Variants of a minibinder against the DUF4265 domain-containing protein

The target was the DUF4265 domain-containing protein, with this sequence: MATFDEIHSAFQFVSSDGYGMNRALLCLDNGEIFYHSENGDLDELNEDDFDCDQFIEIPHKNDLNLGQNLVFEFSEQHLPNDLDLVQRIFSRRGAYGRFKALLEDRDLLQSWYDFENQRDEEALLEWARENKVELEPQRTEHE

The starting minibinder had this sequence: GEEERREREREYLQKRLRRLIRQAELMAGWHEKYKALYAEYGDEFDDFGTNAEESLKLADEFARSAAETLAALRAV

Predicted structure:
């Protein structure tokens, strides 16, 4: 079966472009993950190796509400005096670059990455439980 | 038996290694695309800078996983 790290890596791949552009399918029978990129030279879904009767698609971050909601939640906790500025940043395209620049100026960029990663983990574990995805225990460095 | 188990593990790791290499190459290509878009347009039309950063991070993560998989394959 797949480990959480494998699911998380697939989630990051799927979420790295707009909705539908990158896909990953998890085989529920054996835990293999098969990848497709609309614009890349990567399409395992049409290869002879794709031999899976039951699969589920790895979600995009937008499927799990891991978008702008996190920005405002983080900002309310860590940037309460900059909330108007954050709102102005997200009223225009290219908002995340400006947000990360603000965070770096406030010495909060690493805190943001930690927060985002924690919420990704929480959402993915819940998704796996809701969809009855069995996870293999994480391998330790000494195995 | 034991030799059959080792052969199955070797095949699994080889398939995984090929996949990780292809993923690293794809993400590196996207990094170069978004880096070029950012250099020309900044973030005027999309989060090109963030996309370039995240693509590079993913390329590095896939490359690191490929190296670990290669090491595991050599140990089988």
């Amino acid at each position: 079966m797949a480990t959480f790290d494998e699911i998380h890596s697939a989630f990051q791949f799927v979420s790295s472009d707009g909705y539908g552009m990158n896909r990953a399918l998890l085989c529920l029978d054996n835990g293999e993950i098969f990848y497709h990129s609309e614009n890349g030279d990567l399409d395992e879904l049409n290869e002879d190796d794709f031999d899976c009767d039951q699969f589920i698609e790895i979600p995009h971050k937008n499927d799990l509400n891991l978008g702008q909601n996190l920005v405002f939640e983080f900002s309310e906790q860590h940037l309460p005096n900059d909330l108007d500025l954050v709102q102005r940043i997200f009223s225009r395209r290219g908002a995340y670059g400006r947000f990360k620049a603000l965070l770096e100026d406030r010495d909060l960029l690493q805190s943001w990455y930690d927060f985002e990663n924690q919420r990704d983990e929480e959402a993915l574990l819940e998704w796996a439980r809701e969809n009855k995805v069995e996870l293999e225990p994480q391998r330790t460095e000494h195995e | 038996g034991e030799e059959e188990r080792r052969e199955r593990e070797r095949e699994y790791l080889q398939k995984r290694l090929r996949r990780l290499i292809r993923q690293a190459e794809l993400m590196a290509g996207w990094h170069e695309k978004y880096k070029a878009l950012y250099a020309e347009y900044g973030d005027e039309f999309d989060d090109f800078g963030t996309n370039a950063e995240e693509s590079l991070k993913l390329a590095d993560e896939f490359a690191r996983s490929a190296a670990e998989t290669l090491a595991a394959l050599r140990a089988v």

All structures and binding outcomes here were predicted by computation, and none came from a measurement.

The first mutant carried D46S in the binder's loop, and the modelled interaction got far weaker. D46 had only grazed target G94, yet with serine there the binder could not be placed reliably. So light a contact did not explain the loss, though the aspartate may have helped shape the loop. The starting design remained the parent sequence, the best so far and the basis for further swaps.

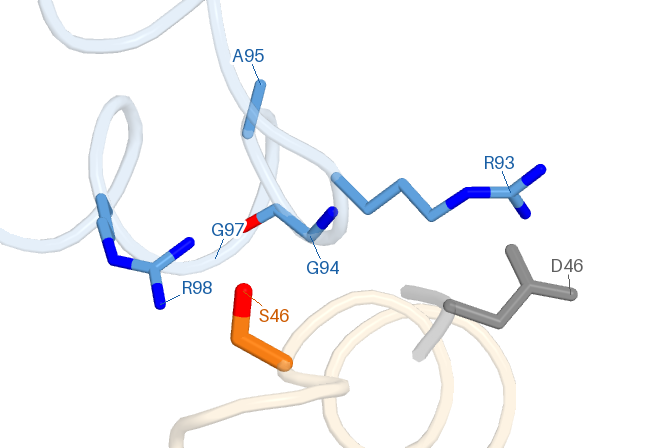
D46S laid onto the parent pose near target R93, G94 and A95, with the old side chain in gray, the new one in orange and target residues in blue. Dashes in these pictures mark polar contacts in a single prediction; the text follows the consensus of the predictions, so the two can differ.

With E54T, in the binder's second helix, the modelled interaction got far stronger. The glutamate had formed a salt bridge with target K100, whereas threonine only brushed target Q12 and S16. Elsewhere, binder Q23 gained a hydrogen bond and packing with target E44, and binder W30 met target F13, while binder L26 and L58 left target F13 and Q12, respectively. The shorter side chain may have let the binder settle in a way worth more than the salt bridge. E54T joined the parent sequence.

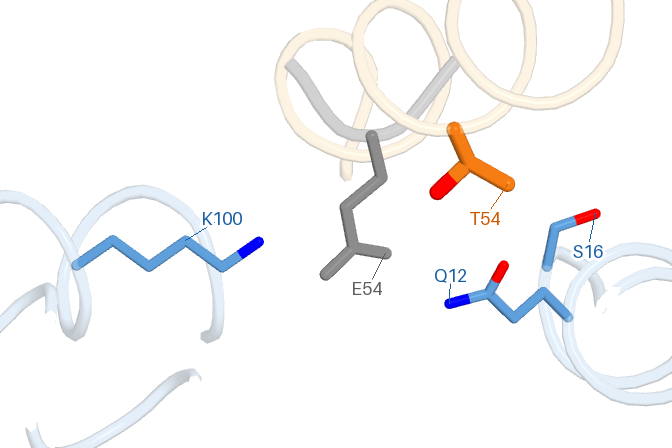
E54T with target Q12, S16 and K100.

The loop swap D47Y made the modelled interaction much weaker. D47 had rested against target G94 and Y96 and hydrogen bonded to the backbone of target A95, Y96 and G97. Tyrosine managed only a faint contact with target D17, and a new hydrogen bond from binder N51 to target S16 came with lost packing at binder Q23, M27 and D43. A bulky ring probably could not replace a small carboxylate against that backbone.

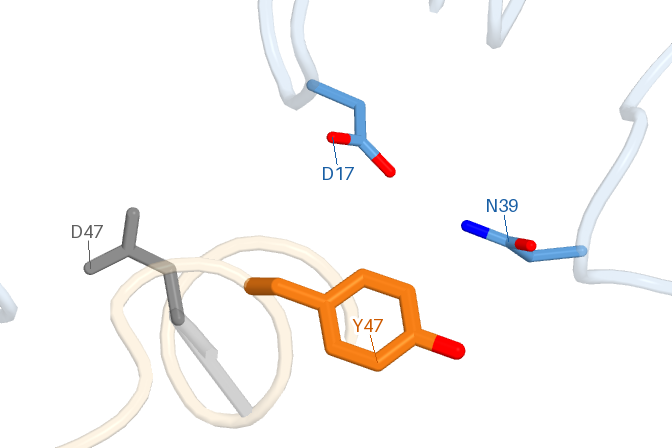
D47Y near target D17 and N39, with the parent binder laid onto the mutant's pose.

Q23L, in the first helix, left the modelled interaction about as strong as before. Leucine kept the packing against target Y35 and exchanged glutamine's contacts with target E44 for one with target L42, while binder R16 came to lie against target E32. The added packing may have offset the lost hydrogen bond. The parent sequence kept Q23.

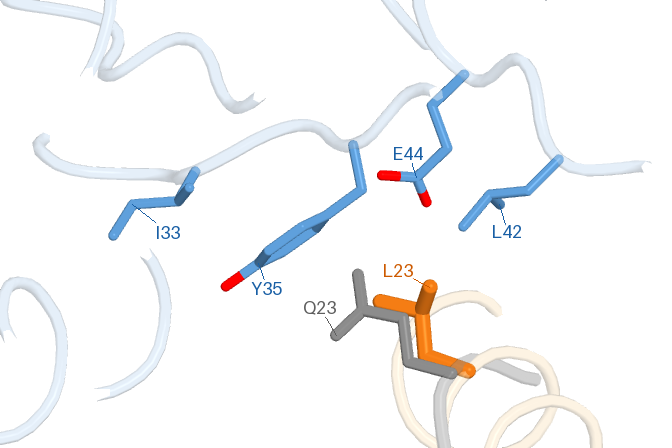
Q23L among target I33, Y35, L42 and E44.

When Y12E was made in the first helix, the modelled interaction weakened sharply. The tyrosine had lain against target E32 and hydrogen bonded to it, but glutamate found no lasting partner, plausibly because the two acids repelled each other. A new salt bridge between binder E68 and target R139 did not compensate.

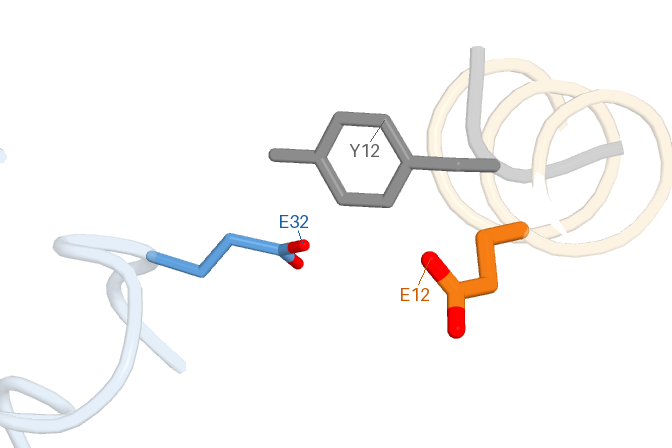
Y12E beside target E32.

The R22Q mutant, also in the first helix, had a far weaker modelled interaction. Arginine had formed a salt bridge with target E47, and the shorter, neutral glutamine held no steady contact. This suggested that a long, positive side chain suited this acidic stretch of the target.

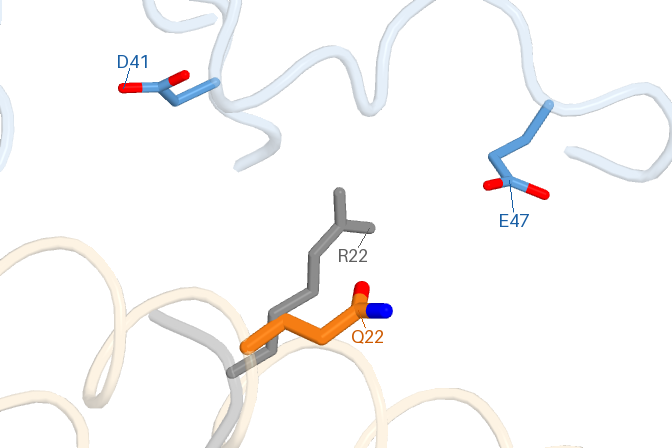
R22Q with target D41 and E47.

E68D shortened an acidic side chain in the second helix, and the modelled interaction was essentially unchanged. Glutamate had only just reached target R139, and aspartate made no persistent contact, so there was apparently little to lose. The swap was not carried forward.

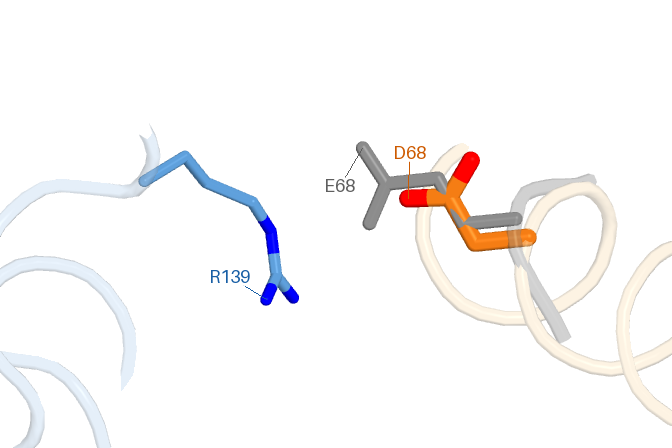
E68D and target R139.

With D47T in the loop, the modelled interaction became far weaker. Threonine kept none of the aspartate's contacts with target G94 through G97. Neighbours in the binder partly took over, F45 meeting target R93 and D46 engaging target G94 and the A95 backbone, but binder D43 left target G94 and binder T50 lost a hydrogen bond to target K100. Being small and polar did not appear to be enough here.

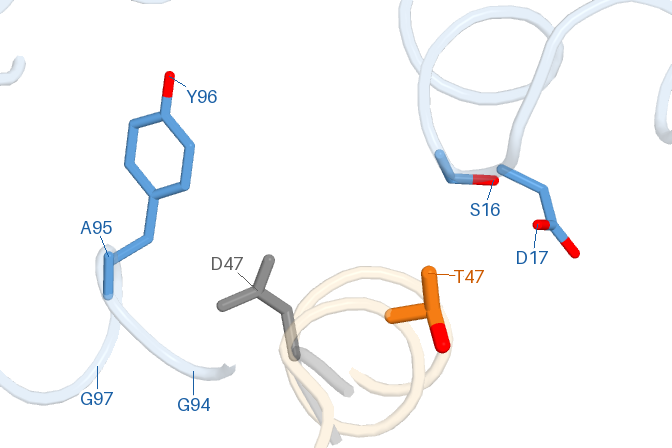
D47T with target S16, D17 and G94 through G97.

K57P put a proline in the second helix and greatly weakened the modelled interaction. The lysine's packing and hydrogen bond with target Q12 disappeared, and binder E61 ended up near the like-charged target E6. Proline lacks the backbone NH that a helix uses for hydrogen bonding, so distortion may have added to the cost of the lost contact.

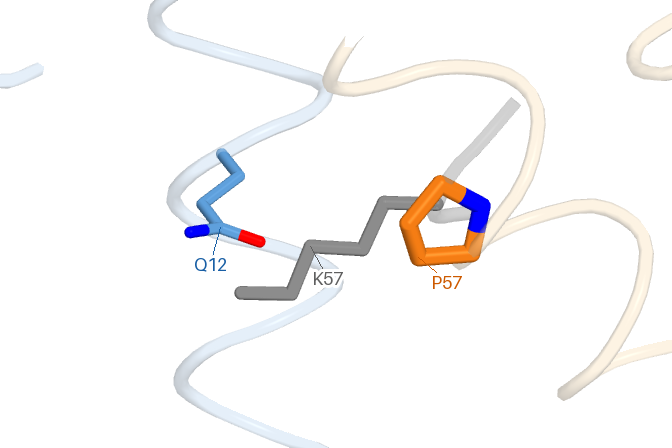
K57P beside target Q12.

The loop mutant D43P gave a much weaker modelled interaction. Aspartate had sat against target G94, whereas proline only skimmed target G94 and G97. Binder D47 also lost its packing against target G94 and its hydrogen bonds to the target backbone at A95 and Y96, which suggested that the swap had displaced more of the loop.

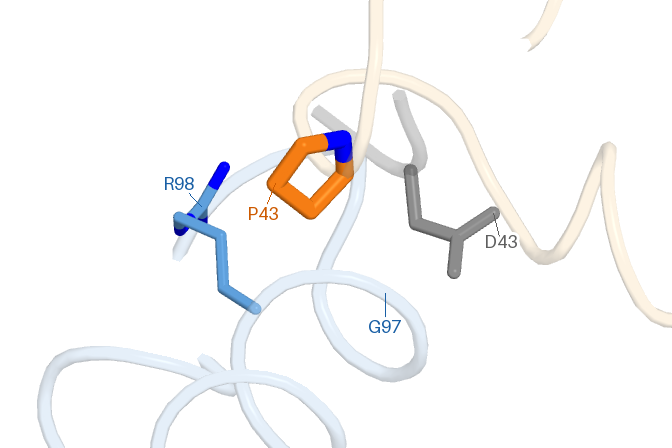
D43P near target G97 and R98, with the parent binder laid onto the mutant's pose.

E61F, in the second helix, made the modelled interaction stronger. Glutamate had hydrogen bonded to target S9, while phenylalanine lay across D5, E6 and S9 of the target helix. Binder L58 regained its contact with target Q12 as binder K57 gave up its own. The ring probably helped by covering more surface and removing a negative charge from beside two target acids. The parent sequence now carried E54T/E61F.

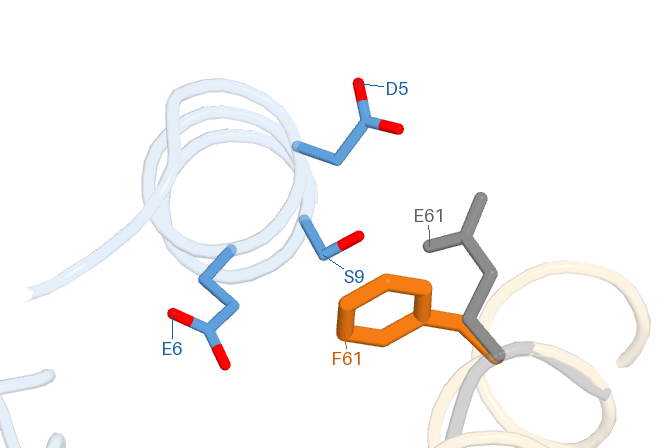
E61F with target D5, E6 and S9.

For L58K, in the same helix, the modelled interaction was far weaker. Leucine had nestled among target S9, Q12 and F13, and the lysine mutant had no dependable bound arrangement. The likely cause was the cost of burying a charge next to the nonpolar ring of target F13.

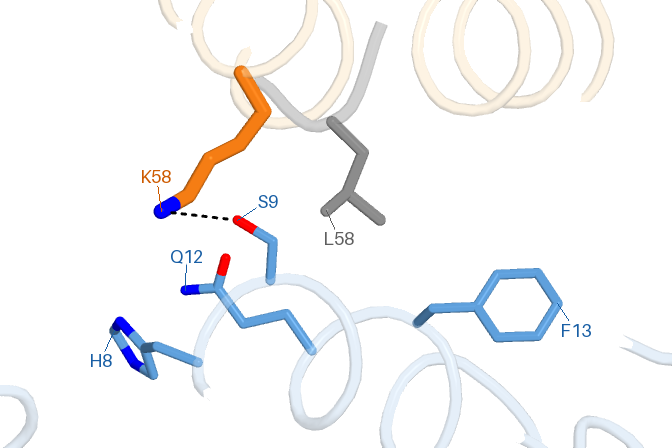
L58K with target H8, S9, Q12 and F13.

D47I placed a branched hydrocarbon in the loop, and the modelled interaction got much weaker. Aspartate had hydrogen bonded to the backbone of target A95 and Y96, which an isoleucine side chain cannot do, and the mutant's position on the target was left uncertain. Together with the tyrosine and threonine results, this pointed to a need for the carboxylate, a group well suited to the exposed NH groups at the start of a target helix.

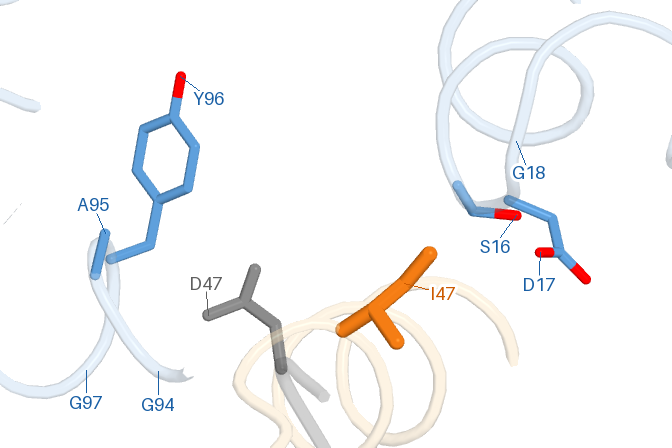
D47I with target S16 through G18 and G94 through G97.

The swap D43I, also in the loop, left the modelled interaction far weaker. Isoleucine leaned on target G97 and R98 in place of G94, and binder D46 replaced D47 against target G94. Binder L26 and W30 both lost contact with target D41, although binder K15 gained a salt bridge to target D49. As with proline, replacing D43 seemed to disturb how the loop sat.

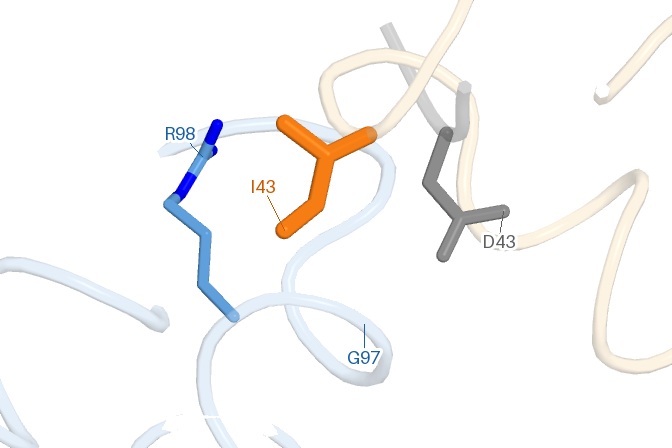
D43I near target G97 and R98, with the parent binder laid onto the mutant's pose.

L26V trimmed a side chain in the first helix, and the modelled interaction grew stronger. Valine touched target D41 and L42 just as leucine had, while binder R22 traded its salt bridge with target E47 for a hydrogen bond to the backbone of target D41. The contacts at position 26 did not explain the gain, though the smaller residue may have made room for that target loop. The parent sequence became L26V/E54T/E61F.

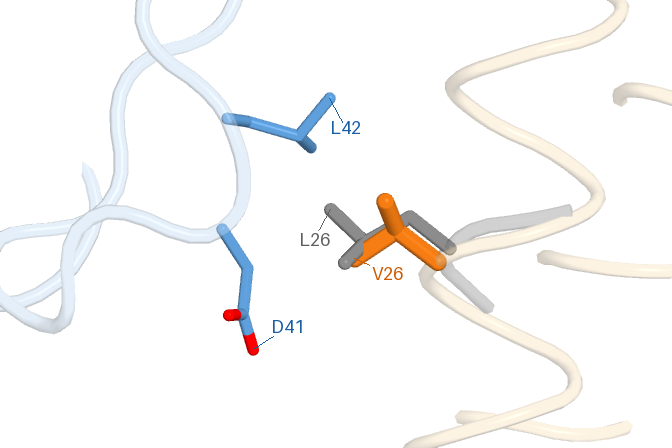
L26V with target D41 and L42.

Y12V made no appreciable difference to the modelled interaction. Valine lost the tyrosine's hydrogen bond and scarcely reached target E32. Binder R16 settled against that glutamate but lost its salt bridge to target E6, and binder R19 lost a hydrogen bond to the backbone of target I33. The ring thus seemed dispensable, supporting charge as the trouble with Y12E. The parent sequence retained Y12.

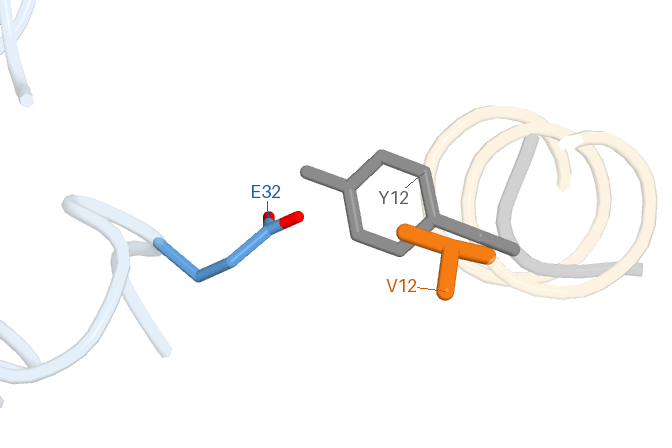
Y12V beside target E32.

With W30R, in the first helix, the modelled interaction stayed about level. Tryptophan had covered target F13, N22 and S37 and hydrogen bonded to target D41. Arginine instead hydrogen bonded to N22 and S37 and formed a salt bridge with D41, while binder R19 gained one with target E44. Polar contacts apparently made up for the lost packing, and the swap was not kept.

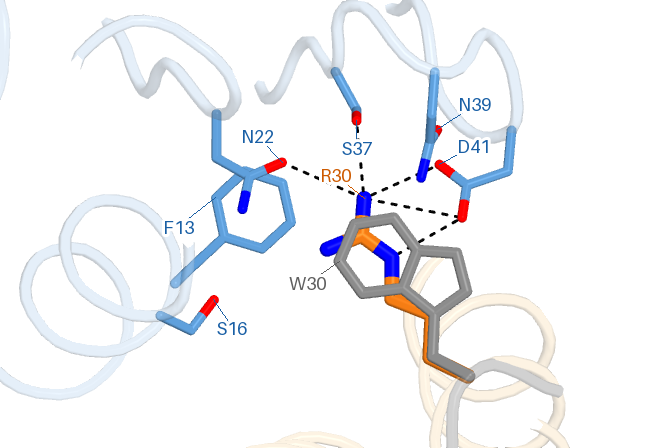
W30R among target F13, N22, S37 and D41.

The Y12R mutant roughly matched the parent sequence in the strength of its modelled interaction. A salt bridge to target E32 replaced the tyrosine's hydrogen bond and packing, and binder R19 lost its bond to the backbone of target I33. The exchange appeared to be an even one, and Y12 stayed.

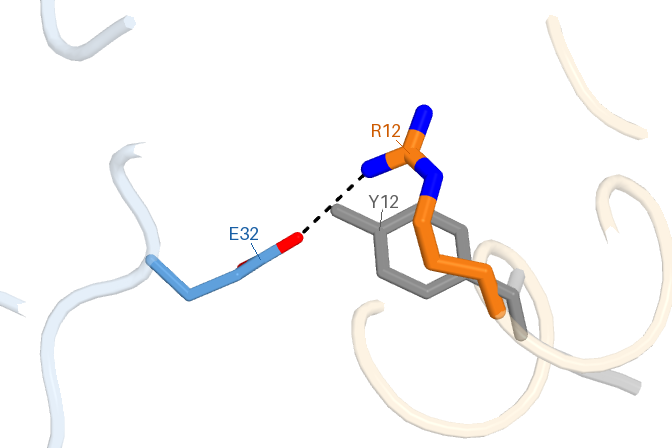
Y12R beside target E32.

After F61H, in the second helix, the modelled interaction was neither clearly stronger nor weaker. Histidine lay across target D5, E6 and S9 as phenylalanine had and added hydrogen bonds to D5 and S9, while binder R19 again lost its bond to target I33. Either ring seemed able to cover this patch, and F61 was retained.

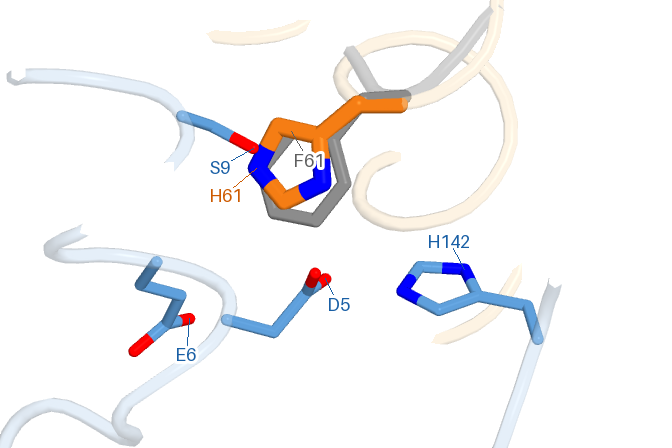
F61H with target D5, E6, S9 and H142.

The best design overall was L26V/E54T/E61F, with a confidently predicted interface and a modelled interaction far stronger than that of the start. Its sequence was: GEEERREREREYLQKRLRRLIRQAEVMAGWHEKYKALYAEYGDEFDDFGTNAETSLKLADFFARSAAETLAALRAV

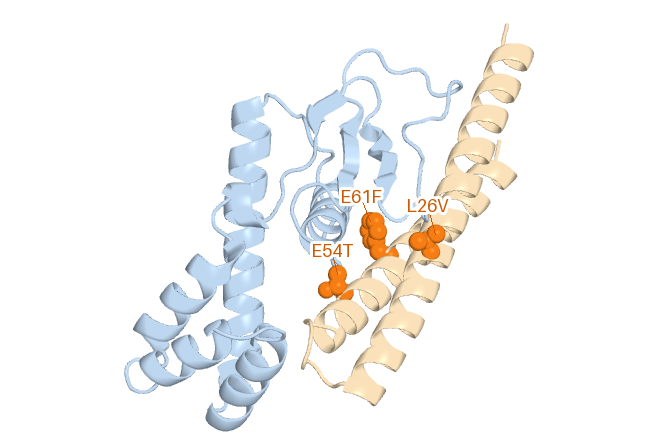
The whole final complex, with the target in pale blue, the binder in pale orange and the side chains of V26, T54 and F61 as orange spheres.

The predictions favored a binder whose loop held aspartate at position 47, against the target backbone at A95 and Y96, supported by aspartates at 43 and 46. Every replacement tried at these positions was very costly. Along the second helix, they favored threonine over glutamate at 54, a nonpolar leucine at 58 against target S9, Q12 and F13, and a phenylalanine or histidine ring at 61 over target D5, E6 and S9. Either acid served at the peripheral position 68.

Along the first helix, which faced many of the target's acids, the predictions favored arginine over glutamine at 22 and valine over leucine at 26, both near target D41. Binder R16 and R19 also formed salt bridges on this face but were never varied. There was more freedom at 12 (tyrosine, valine or arginine), 23 (glutamine or leucine) and 30 (tryptophan or arginine). The predictions argued against an acid at 12 facing target E32, a charge at 58, a proline at 57 and changes to the loop's aspartates.